The binder covers a mostly helical surface on a winged helix-turn-helix transcriptional regulator from an unclassified Streptomyces. Tryptophans, leucines and a histidine lie there among serines and charged side chains.

Target sequence: MASRRGQETNVCGVTAAISVIDGKWKTSLLWLLESGPQRPGELRRRLPGISEKVLTQALREMTEDDLVHREAHDVLPPKTVYSLTDAGRELSALLGPLSDWGHRRLDRLAEARTAS

Starting minibinder, 94 residues: GPEVIPIEVSSDAGYLLRLARSGSRDRVRAMLRRARNIIRANPDRRFEIEVRIYSLVDLAEELEAFAEAVRAVLEEEGISEERYPTRFIQINPQ

Every structure here, and every gain, loss or tie, is computed rather than measured. Each step substitutes binder residues in the incumbent, the best design so far, and all the contact partners named belong to the target.

## Step 1

What comes of Ser11→Val/Tyr15→Phe/Met31→Leu/Ala65→Gly? Of these binder residues, only Tyr15, in the first helix, has a steady partner, the target's His103.

Predicted affinity is higher, and all four substitutions carry forward. The binder shifts, with Val11 grazing His103 and Phe15 grazing Asp100, while its Ser10 now rests against His103 and hydrogen-bonds to Asp107. That seating may explain the gain, but no single substitution can be credited.

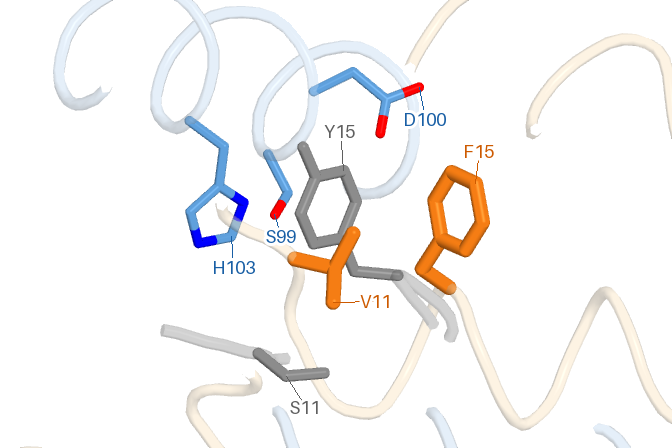
Tyr15→Phe/Ser11→Val, with old side chains in gray, new ones in orange, and target Ser99, Asp100 and His103 in blue. Throughout, dashed lines are the polar contacts of just the one model drawn; some don't hold up in repeat predictions, and the text doesn't count them.

## Step 2

How does Gly14→Trp/Phe15→Tyr/Arg18→Gln/Arg27→Asn fare? Gly14 and Phe15 brush the target's Trp31 and Asp100, respectively; Arg18 forms a salt bridge with Glu34, and Arg27 with Asp100.

The modelled interface deteriorates. Trp14 lies across Leu30, Trp31 and Leu95, but the binder moves, and both salt bridges and the Ser10 contacts disappear. The added hydrophobic packing apparently cannot repay those losses.

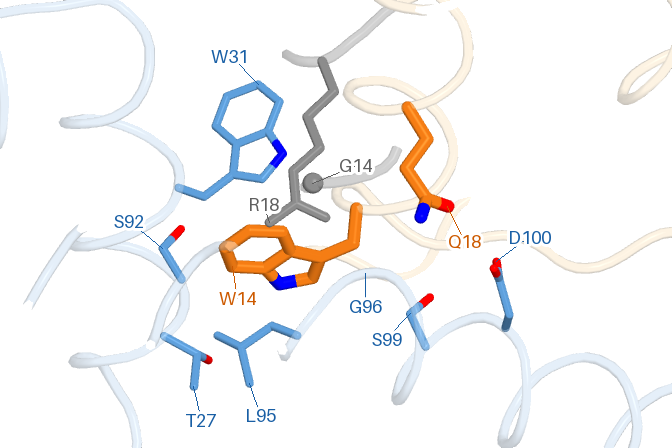
Gly14→Trp/Arg18→Gln near target Trp31, Leu95, Gly96 and Ser99.

## Step 3

What about Glu8→Tyr/Val11→Pro/Leu17→Arg/Leu56→Asp? Glu8 meets the target's Ala110 and Val11 skims His103, while Leu17 lies against Trp31 and Leu56 against Lys24 and Trp25.

Predicted affinity is far lower, and no reliable pose emerges. Charges replacing two leucines beside tryptophans could be responsible, as could a proline disrupting the first strand.

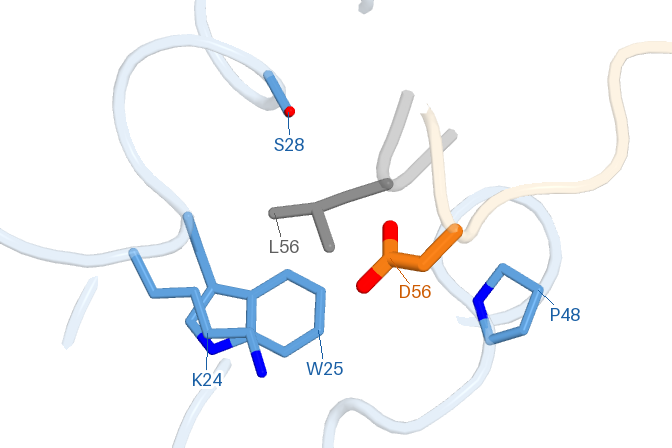
Leu56→Asp, overlaid on the incumbent's pose, with target Lys24 and Trp25.

## Step 4

What does Glu8→Asp/Arg21→Asn/Arg27→Gln/Ile38→Leu do? Arg21 pairs with the target's Glu34 and hydrogen-bonds to Ser35. Glu8 contacts Ala110, Arg27 pairs with Asp100, and Ile38 just reaches Glu111.

Predicted affinity is about the same, so the incumbent stays. Asn21 still touches Ser35 and Leu38 settles against Glu111. The two lost salt bridges seem dispensable, unless the new packing offsets them.

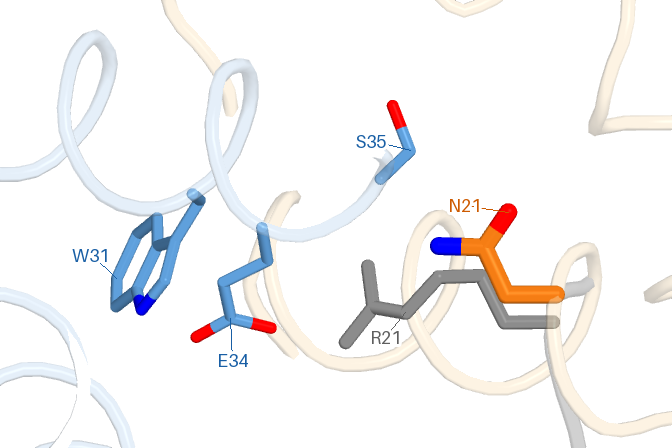
Arg21→Asn beside target Trp31, Glu34 and Ser35.

## Step 5

Where does Val9→Ile/Ser10→Tyr/Val11→Ala/Arg27→Ala lead? In the first strand, Ser10 touches the target's His103 and bonds to Asp107 through both backbone and side chain. The valines make glancing contacts, and Arg27 pairs with Asp100.

The modelled interface holds level, and nothing is kept. Tyr10 lies against His103 and Leu106, and binder Glu8 gains a salt bridge to Arg113, perhaps compensating for the lost polar contacts.

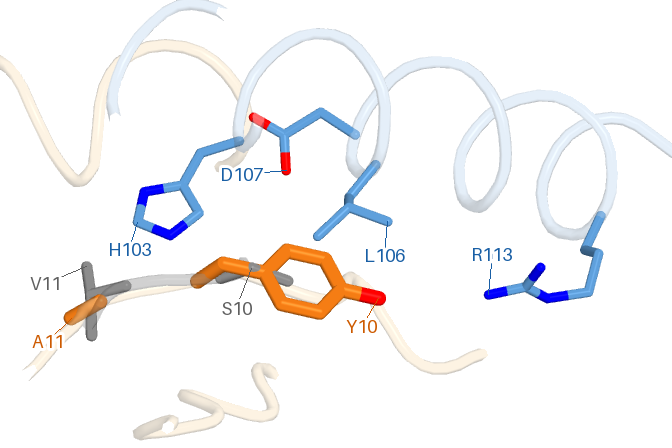
Ser10→Tyr/Val11→Ala with target His103, Leu106, Asp107 and Arg113.

## Step 6

What is the effect of Gly23→Pro? This loop glycine has no steady contact with the target.

Predicted affinity is essentially unchanged, and glycine stays. Proline finds no partner either, though binder Arg21 loses its bond to Ser35 and Arg27 its bridge to Asp100, suggesting that neither link contributes much.

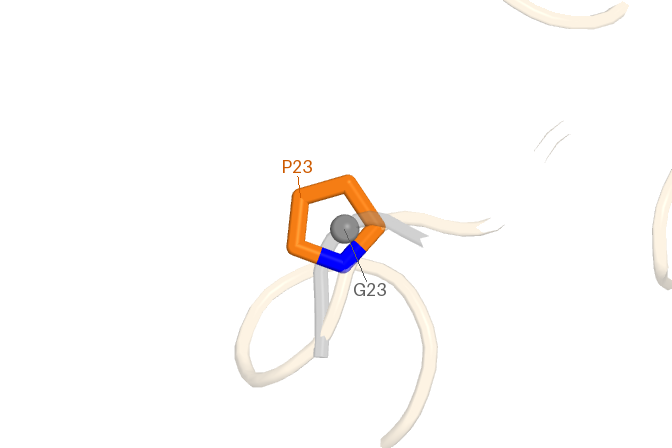
Gly23→Pro, with no target residue near enough to show.

## Step 7

What happens with Ala13→Val/Leu17→Ala/Asp58→Pro/Glu61→Arg? Ala13 and Leu17 both sit against the target's Trp31. In a binder loop, Asp58 bonds backbone to backbone with Arg46, and Glu61 pairs with that arginine's charge.

The modelled interface deteriorates sharply, leaving no dependable pose. Proline lacks a backbone hydrogen to donate, and Arg61 could repel Arg46, though altered packing on Trp31 may matter too.

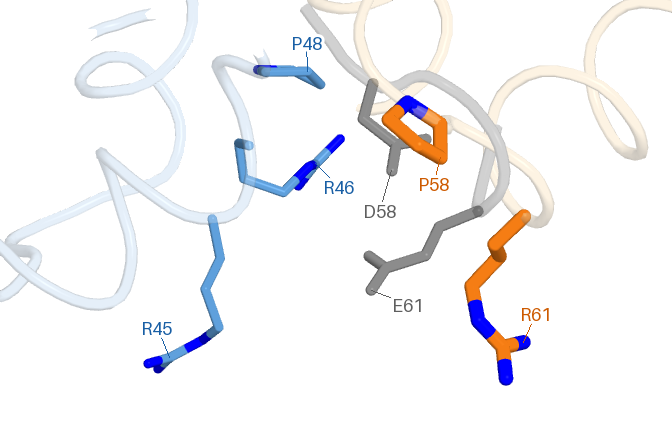
Asp58→Pro/Glu61→Arg, overlaid on the incumbent's pose, with target Arg45, Arg46 and Pro48.

## Step 8

How does the design respond to Glu8→Asp/Val11→Tyr/Phe15→Glu/Arg21→Gln? Glu8 touches the target's Ala110, and Arg21 engages Glu34 and Ser35. Val11 and Phe15 lightly contact His103 and Asp100.

Predicted affinity is much lower. Glu15 hydrogen-bonds to Ser99 and His103, and Tyr11 leans on His103, but the binder shifts and Ser10 loses its partners. The new contacts may compete with the earlier seating.

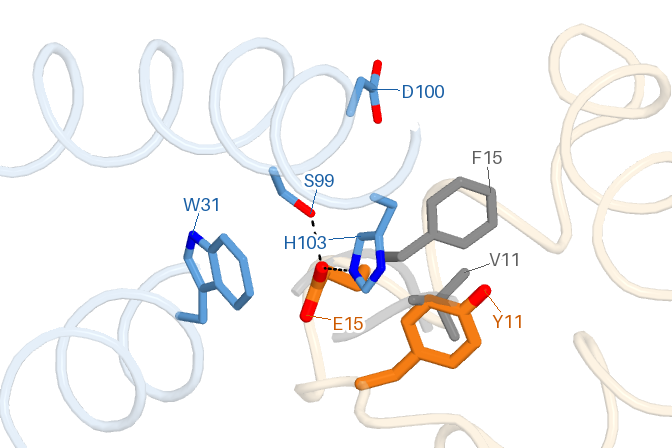
Phe15→Glu/Val11→Tyr among target Trp31, Ser99, Asp100 and His103.

## Step 9

What follows from Glu8→Val/Ser10→Tyr/Asp12→Leu/Leu56→Tyr? Asp12 contacts the target's Trp31 and His103 and hydrogen-bonds to Ser99. Glu8 meets Ala110, Ser10 bonds to Asp107, and Leu56 covers Lys24 and Trp25.

A large deterioration of the modelled interface follows. Tyr56 keeps the same neighbors, but Leu12, while engaging His103, gives up Ser99 and Trp31. Since Tyr10 is tolerated in step 5, losing Asp12 is a plausible cause, though not an isolated one.

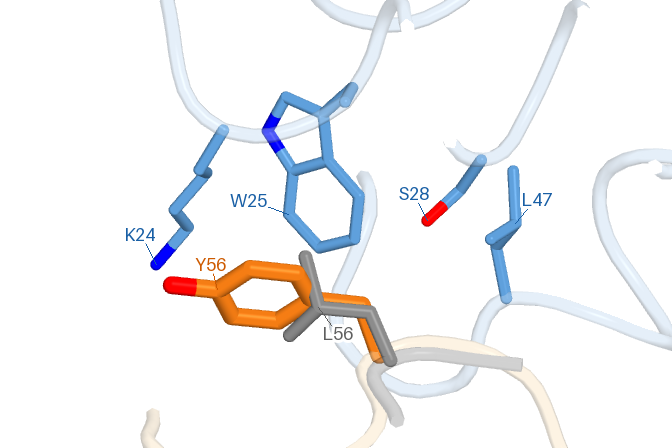
Leu56→Tyr beside target Lys24, Trp25, Ser28 and Leu47.

## Step 10

And Asp12→Tyr/Phe15→Lys/Arg21→Lys/Tyr54→Glu? Asp12 bonds to the target's Ser99 and Arg21 to Glu34 and Ser35, while Phe15 skims Asp100 and Tyr54 skims His103.

Predicted affinity ends up far lower. Lys15 gains a salt bridge to Asp100, but Tyr12 packs without bonding to Ser99, and binder Ser10 loses its backbone bond to Asp107. A bulky ring may fit poorly where the small aspartate sits.

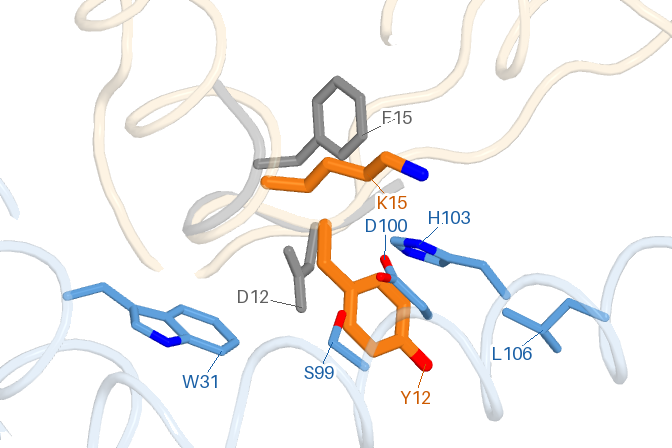
Asp12→Tyr/Phe15→Lys with target Trp31, Ser99, Asp100 and His103.

## Step 11

How does Glu8→Asp/Asp12→Asn/Phe15→Tyr/Arg34→Pro compare? The first three contact the target's Ala110, Ser99 and, faintly, Asp100. Binder Arg34, in the second helix, bonds to the Asp107 backbone and pairs with Glu111.

The modelled interface deteriorates. Asn12 preserves the Ser99 bond, but Pro34 has no steady partner and Asp8 sits near Asp107 and Glu111. Losing a positive charge by this acidic patch probably hurts, and proline may also distort the helix.

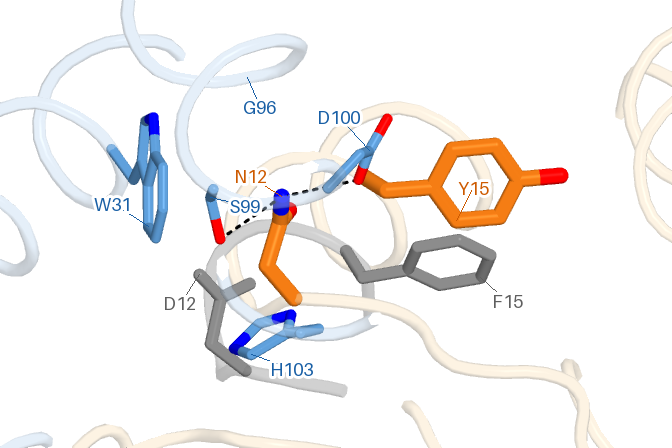
Asp12→Asn/Phe15→Tyr near target Trp31, Ser99, Asp100 and His103.

## Step 12

What does Arg21→Met do alone? The arginine lies along the target's Glu34 and Ser35, making a salt bridge and a hydrogen bond.

Predicted affinity holds steady, and the incumbent remains. Methionine touches both residues without either polar link, which implies that charge is optional here.

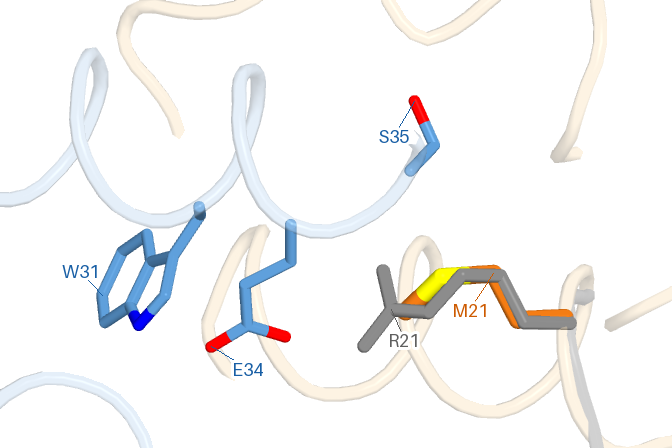
Arg21→Met beside target Trp31, Glu34 and Ser35.

## Step 13

What results from Ser10→Tyr/Leu56→Phe/Val57→Ala/Glu62→Met? Ser10 bonds to the target's Asp107, Leu56 rests on Lys24 and Trp25, Val57 meets Leu32 and Arg46, and Glu62 pairs with Arg46.

Predicted affinity is much lower, and the binder cannot be placed with confidence. Trimming Val57 while removing a negative charge may undermine the fit around Arg46.

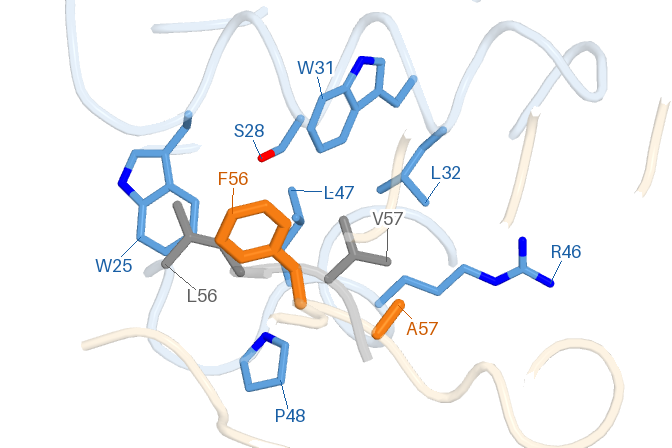
Leu56→Phe/Val57→Ala, overlaid on the incumbent's pose, with target Trp25, Leu32 and Arg46.

## Step 14

What of Gly14→Ser/Phe15→Asn/Leu17→Pro/Arg18→Met, all in the first helix? Leu17 and, lightly, Gly14 touch the target's Trp31. Phe15 grazes Asp100, and Arg18 links to Glu34 and the Ser92 backbone.

The modelled interface deteriorates greatly. In a shifted pose, the new residues make faint contacts at most, and binder Ser10 disengages. Proline within the helix and the lost Arg18 charge are both likely contributors.

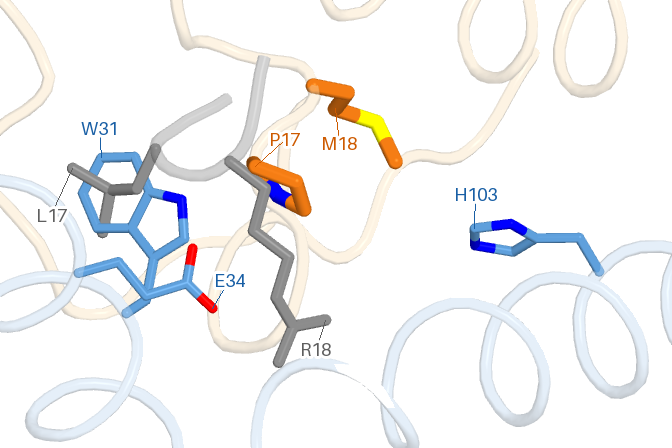
Arg18→Met/Leu17→Pro, with the old binder overlaid on the new pose, near target Trp31, Glu34 and His103.

## Step 15

How does Asp12→Val/Asp58→Val/Glu61→Tyr/Glu62→Tyr turn out? Asp12 hydrogen-bonds to the target's Ser99, and the other three acids gather around Arg46.

Predicted affinity is far lower, with no trustworthy pose. These side chains cannot form salt bridges to Arg46, and valine has no polar group for Ser99; either loss could contribute.

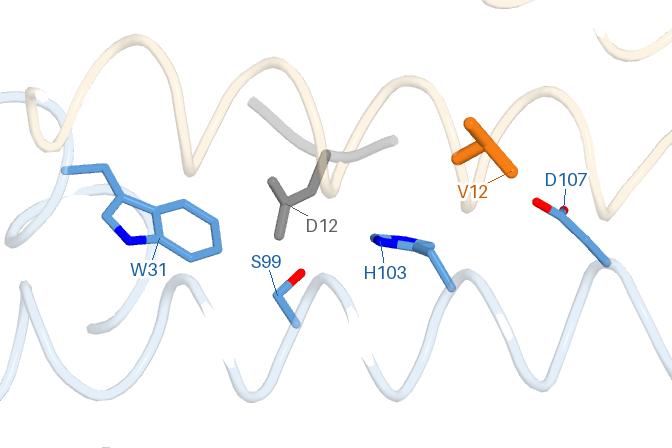
Asp12→Val, overlaid on the incumbent's pose, with target Trp31, Ser99 and His103.

## Step 16

What does Ser10→Leu change by itself? The serine touches the target's His103 and hydrogen-bonds to Asp107.

Predicted affinity is lower. Leucine exchanges those contacts for packing against Leu106, apparently a poor trade. Tyrosine in step 5 also keeps His103, which, along with the accompanying substitutions, may explain the difference.

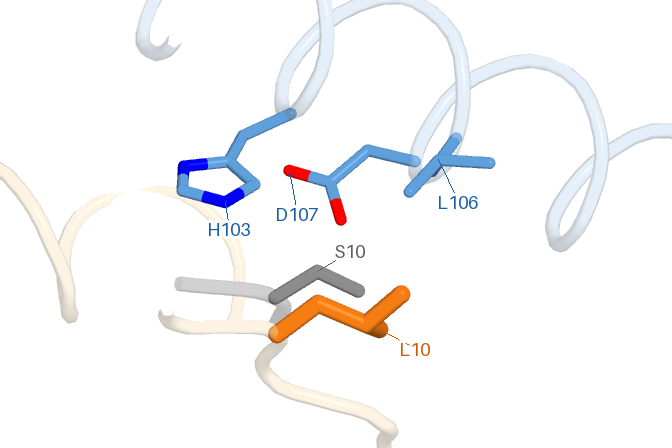
Ser10→Leu with target His103, Leu106 and Asp107.

## Step 17

What happens under Asp12→Thr/Arg18→Phe/Arg27→Tyr/Arg34→Tyr? Asp12 bonds to the target's Ser99, and the arginines pair with Glu34, Asp100 and Glu111, respectively.

The modelled interface deteriorates severely, and the pose becomes uncertain. Because Arg27 is replaceable in steps 4 and 5, suspicion falls on the polar contacts of Asp12, Arg18 and Arg34.

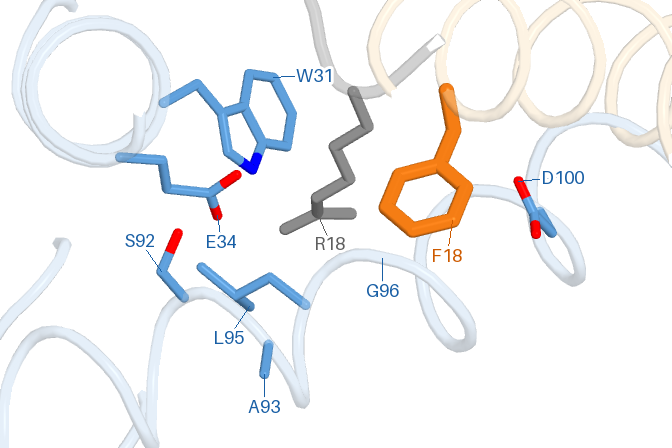
Arg18→Phe, overlaid on the incumbent's pose, with target Trp31, Glu34 and Ser92.

## Step 18

Where does Gly14→Arg/Phe15→Trp/Arg21→Leu/Arg27→Glu leave the design? Gly14 brushes the target's Trp31 and Phe15 brushes Asp100, while Arg21 and Arg27 pair with Glu34 and Asp100.

Its predicted affinity is much lower. Arg14 engages Trp31, Glu34 and the Ser92 backbone, but binder Arg18 loses Ser92, Asp12 loses Trp31, and Ser10 loses His103. As in step 2, a large residue at position 14 may displace existing contacts.

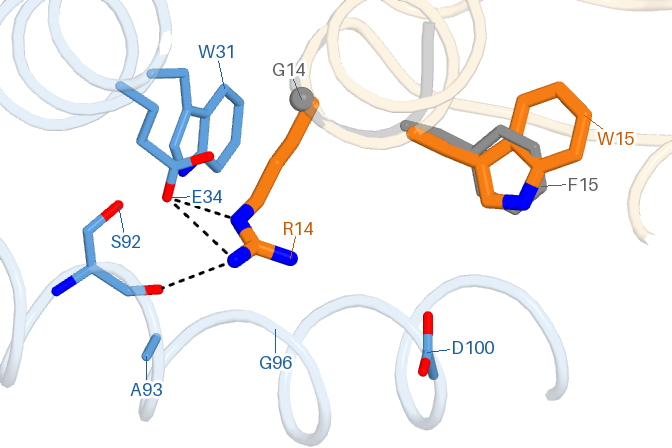
Gly14→Arg/Phe15→Trp near target Trp31, Glu34, Ser92 and Asp100.

## Step 19

What comes of Val11→Thr? This strand valine only grazes the target's His103.

The modelled interface improves, and the variant becomes the incumbent. Threonine's own contact stays faint, but binder Asp12 gains a hydrogen bond to His103, Tyr54 packs against that histidine, and Glu8 pairs with Arg113. Replacing a methyl with a hydroxyl preserves the branched shape that suits a strand, and seems to help indirectly.

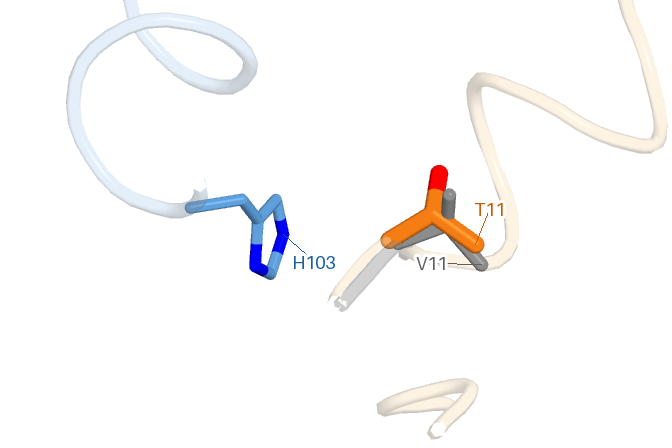
Val11→Thr beside target His103.

## The design and its target

The best design overall is that of step 19, with predicted affinity far higher than at the start. It carries Ser11→Thr/Tyr15→Phe/Met31→Leu/Ala65→Gly.

Final sequence: GPEVIPIEVSTDAGFLLRLARSGSRDRVRALLRRARNIIRANPDRRFEIEVRIYSLVDLAEELEGFAEAVRAVLEEEGISEERYPTRFIQINPQ

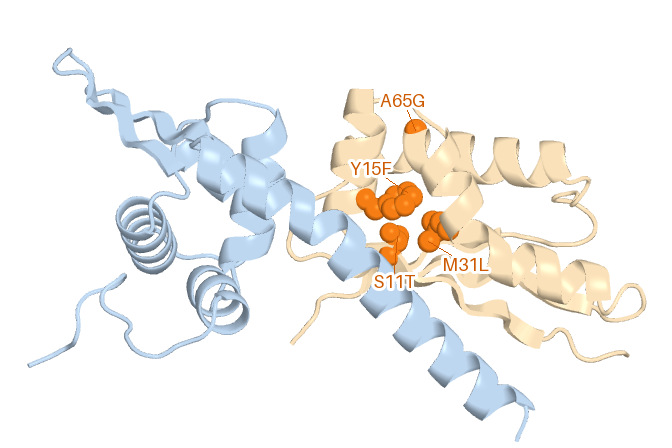
The final complex, with the target pale blue, the binder pale orange, and side chains that differ from the start as orange spheres.

The predictions favor a binder strand with small polar residues along the target's Ser99, His103 and Asp107: Ser10 and Asp12 for hydrogen bonds, with Thr11 between them. Single substitutions support the choices at positions 10 and 11, whereas the other preferences are inferred from contacts and grouped changes.

Nonpolar binder residues are favored at the target's tryptophans, with Ala13 and Leu17 on Trp31 and Leu56 on Trp25. The target's Arg46 appears best served by Val57, the Asp58 backbone and the acidic Glu61 and Glu62, while binder Arg18 and Arg34 complement the target's Glu34 and Glu111. The charges at binder positions 21 and 27 look optional.

The predictions argue against bulk at position 14, hydrophobic replacements for Asp12, prolines in the contacting segments, and removal of the acids around Arg46. New contacts tend to be a poor bargain when they pull the binder's first strand away from His103 and Asp107.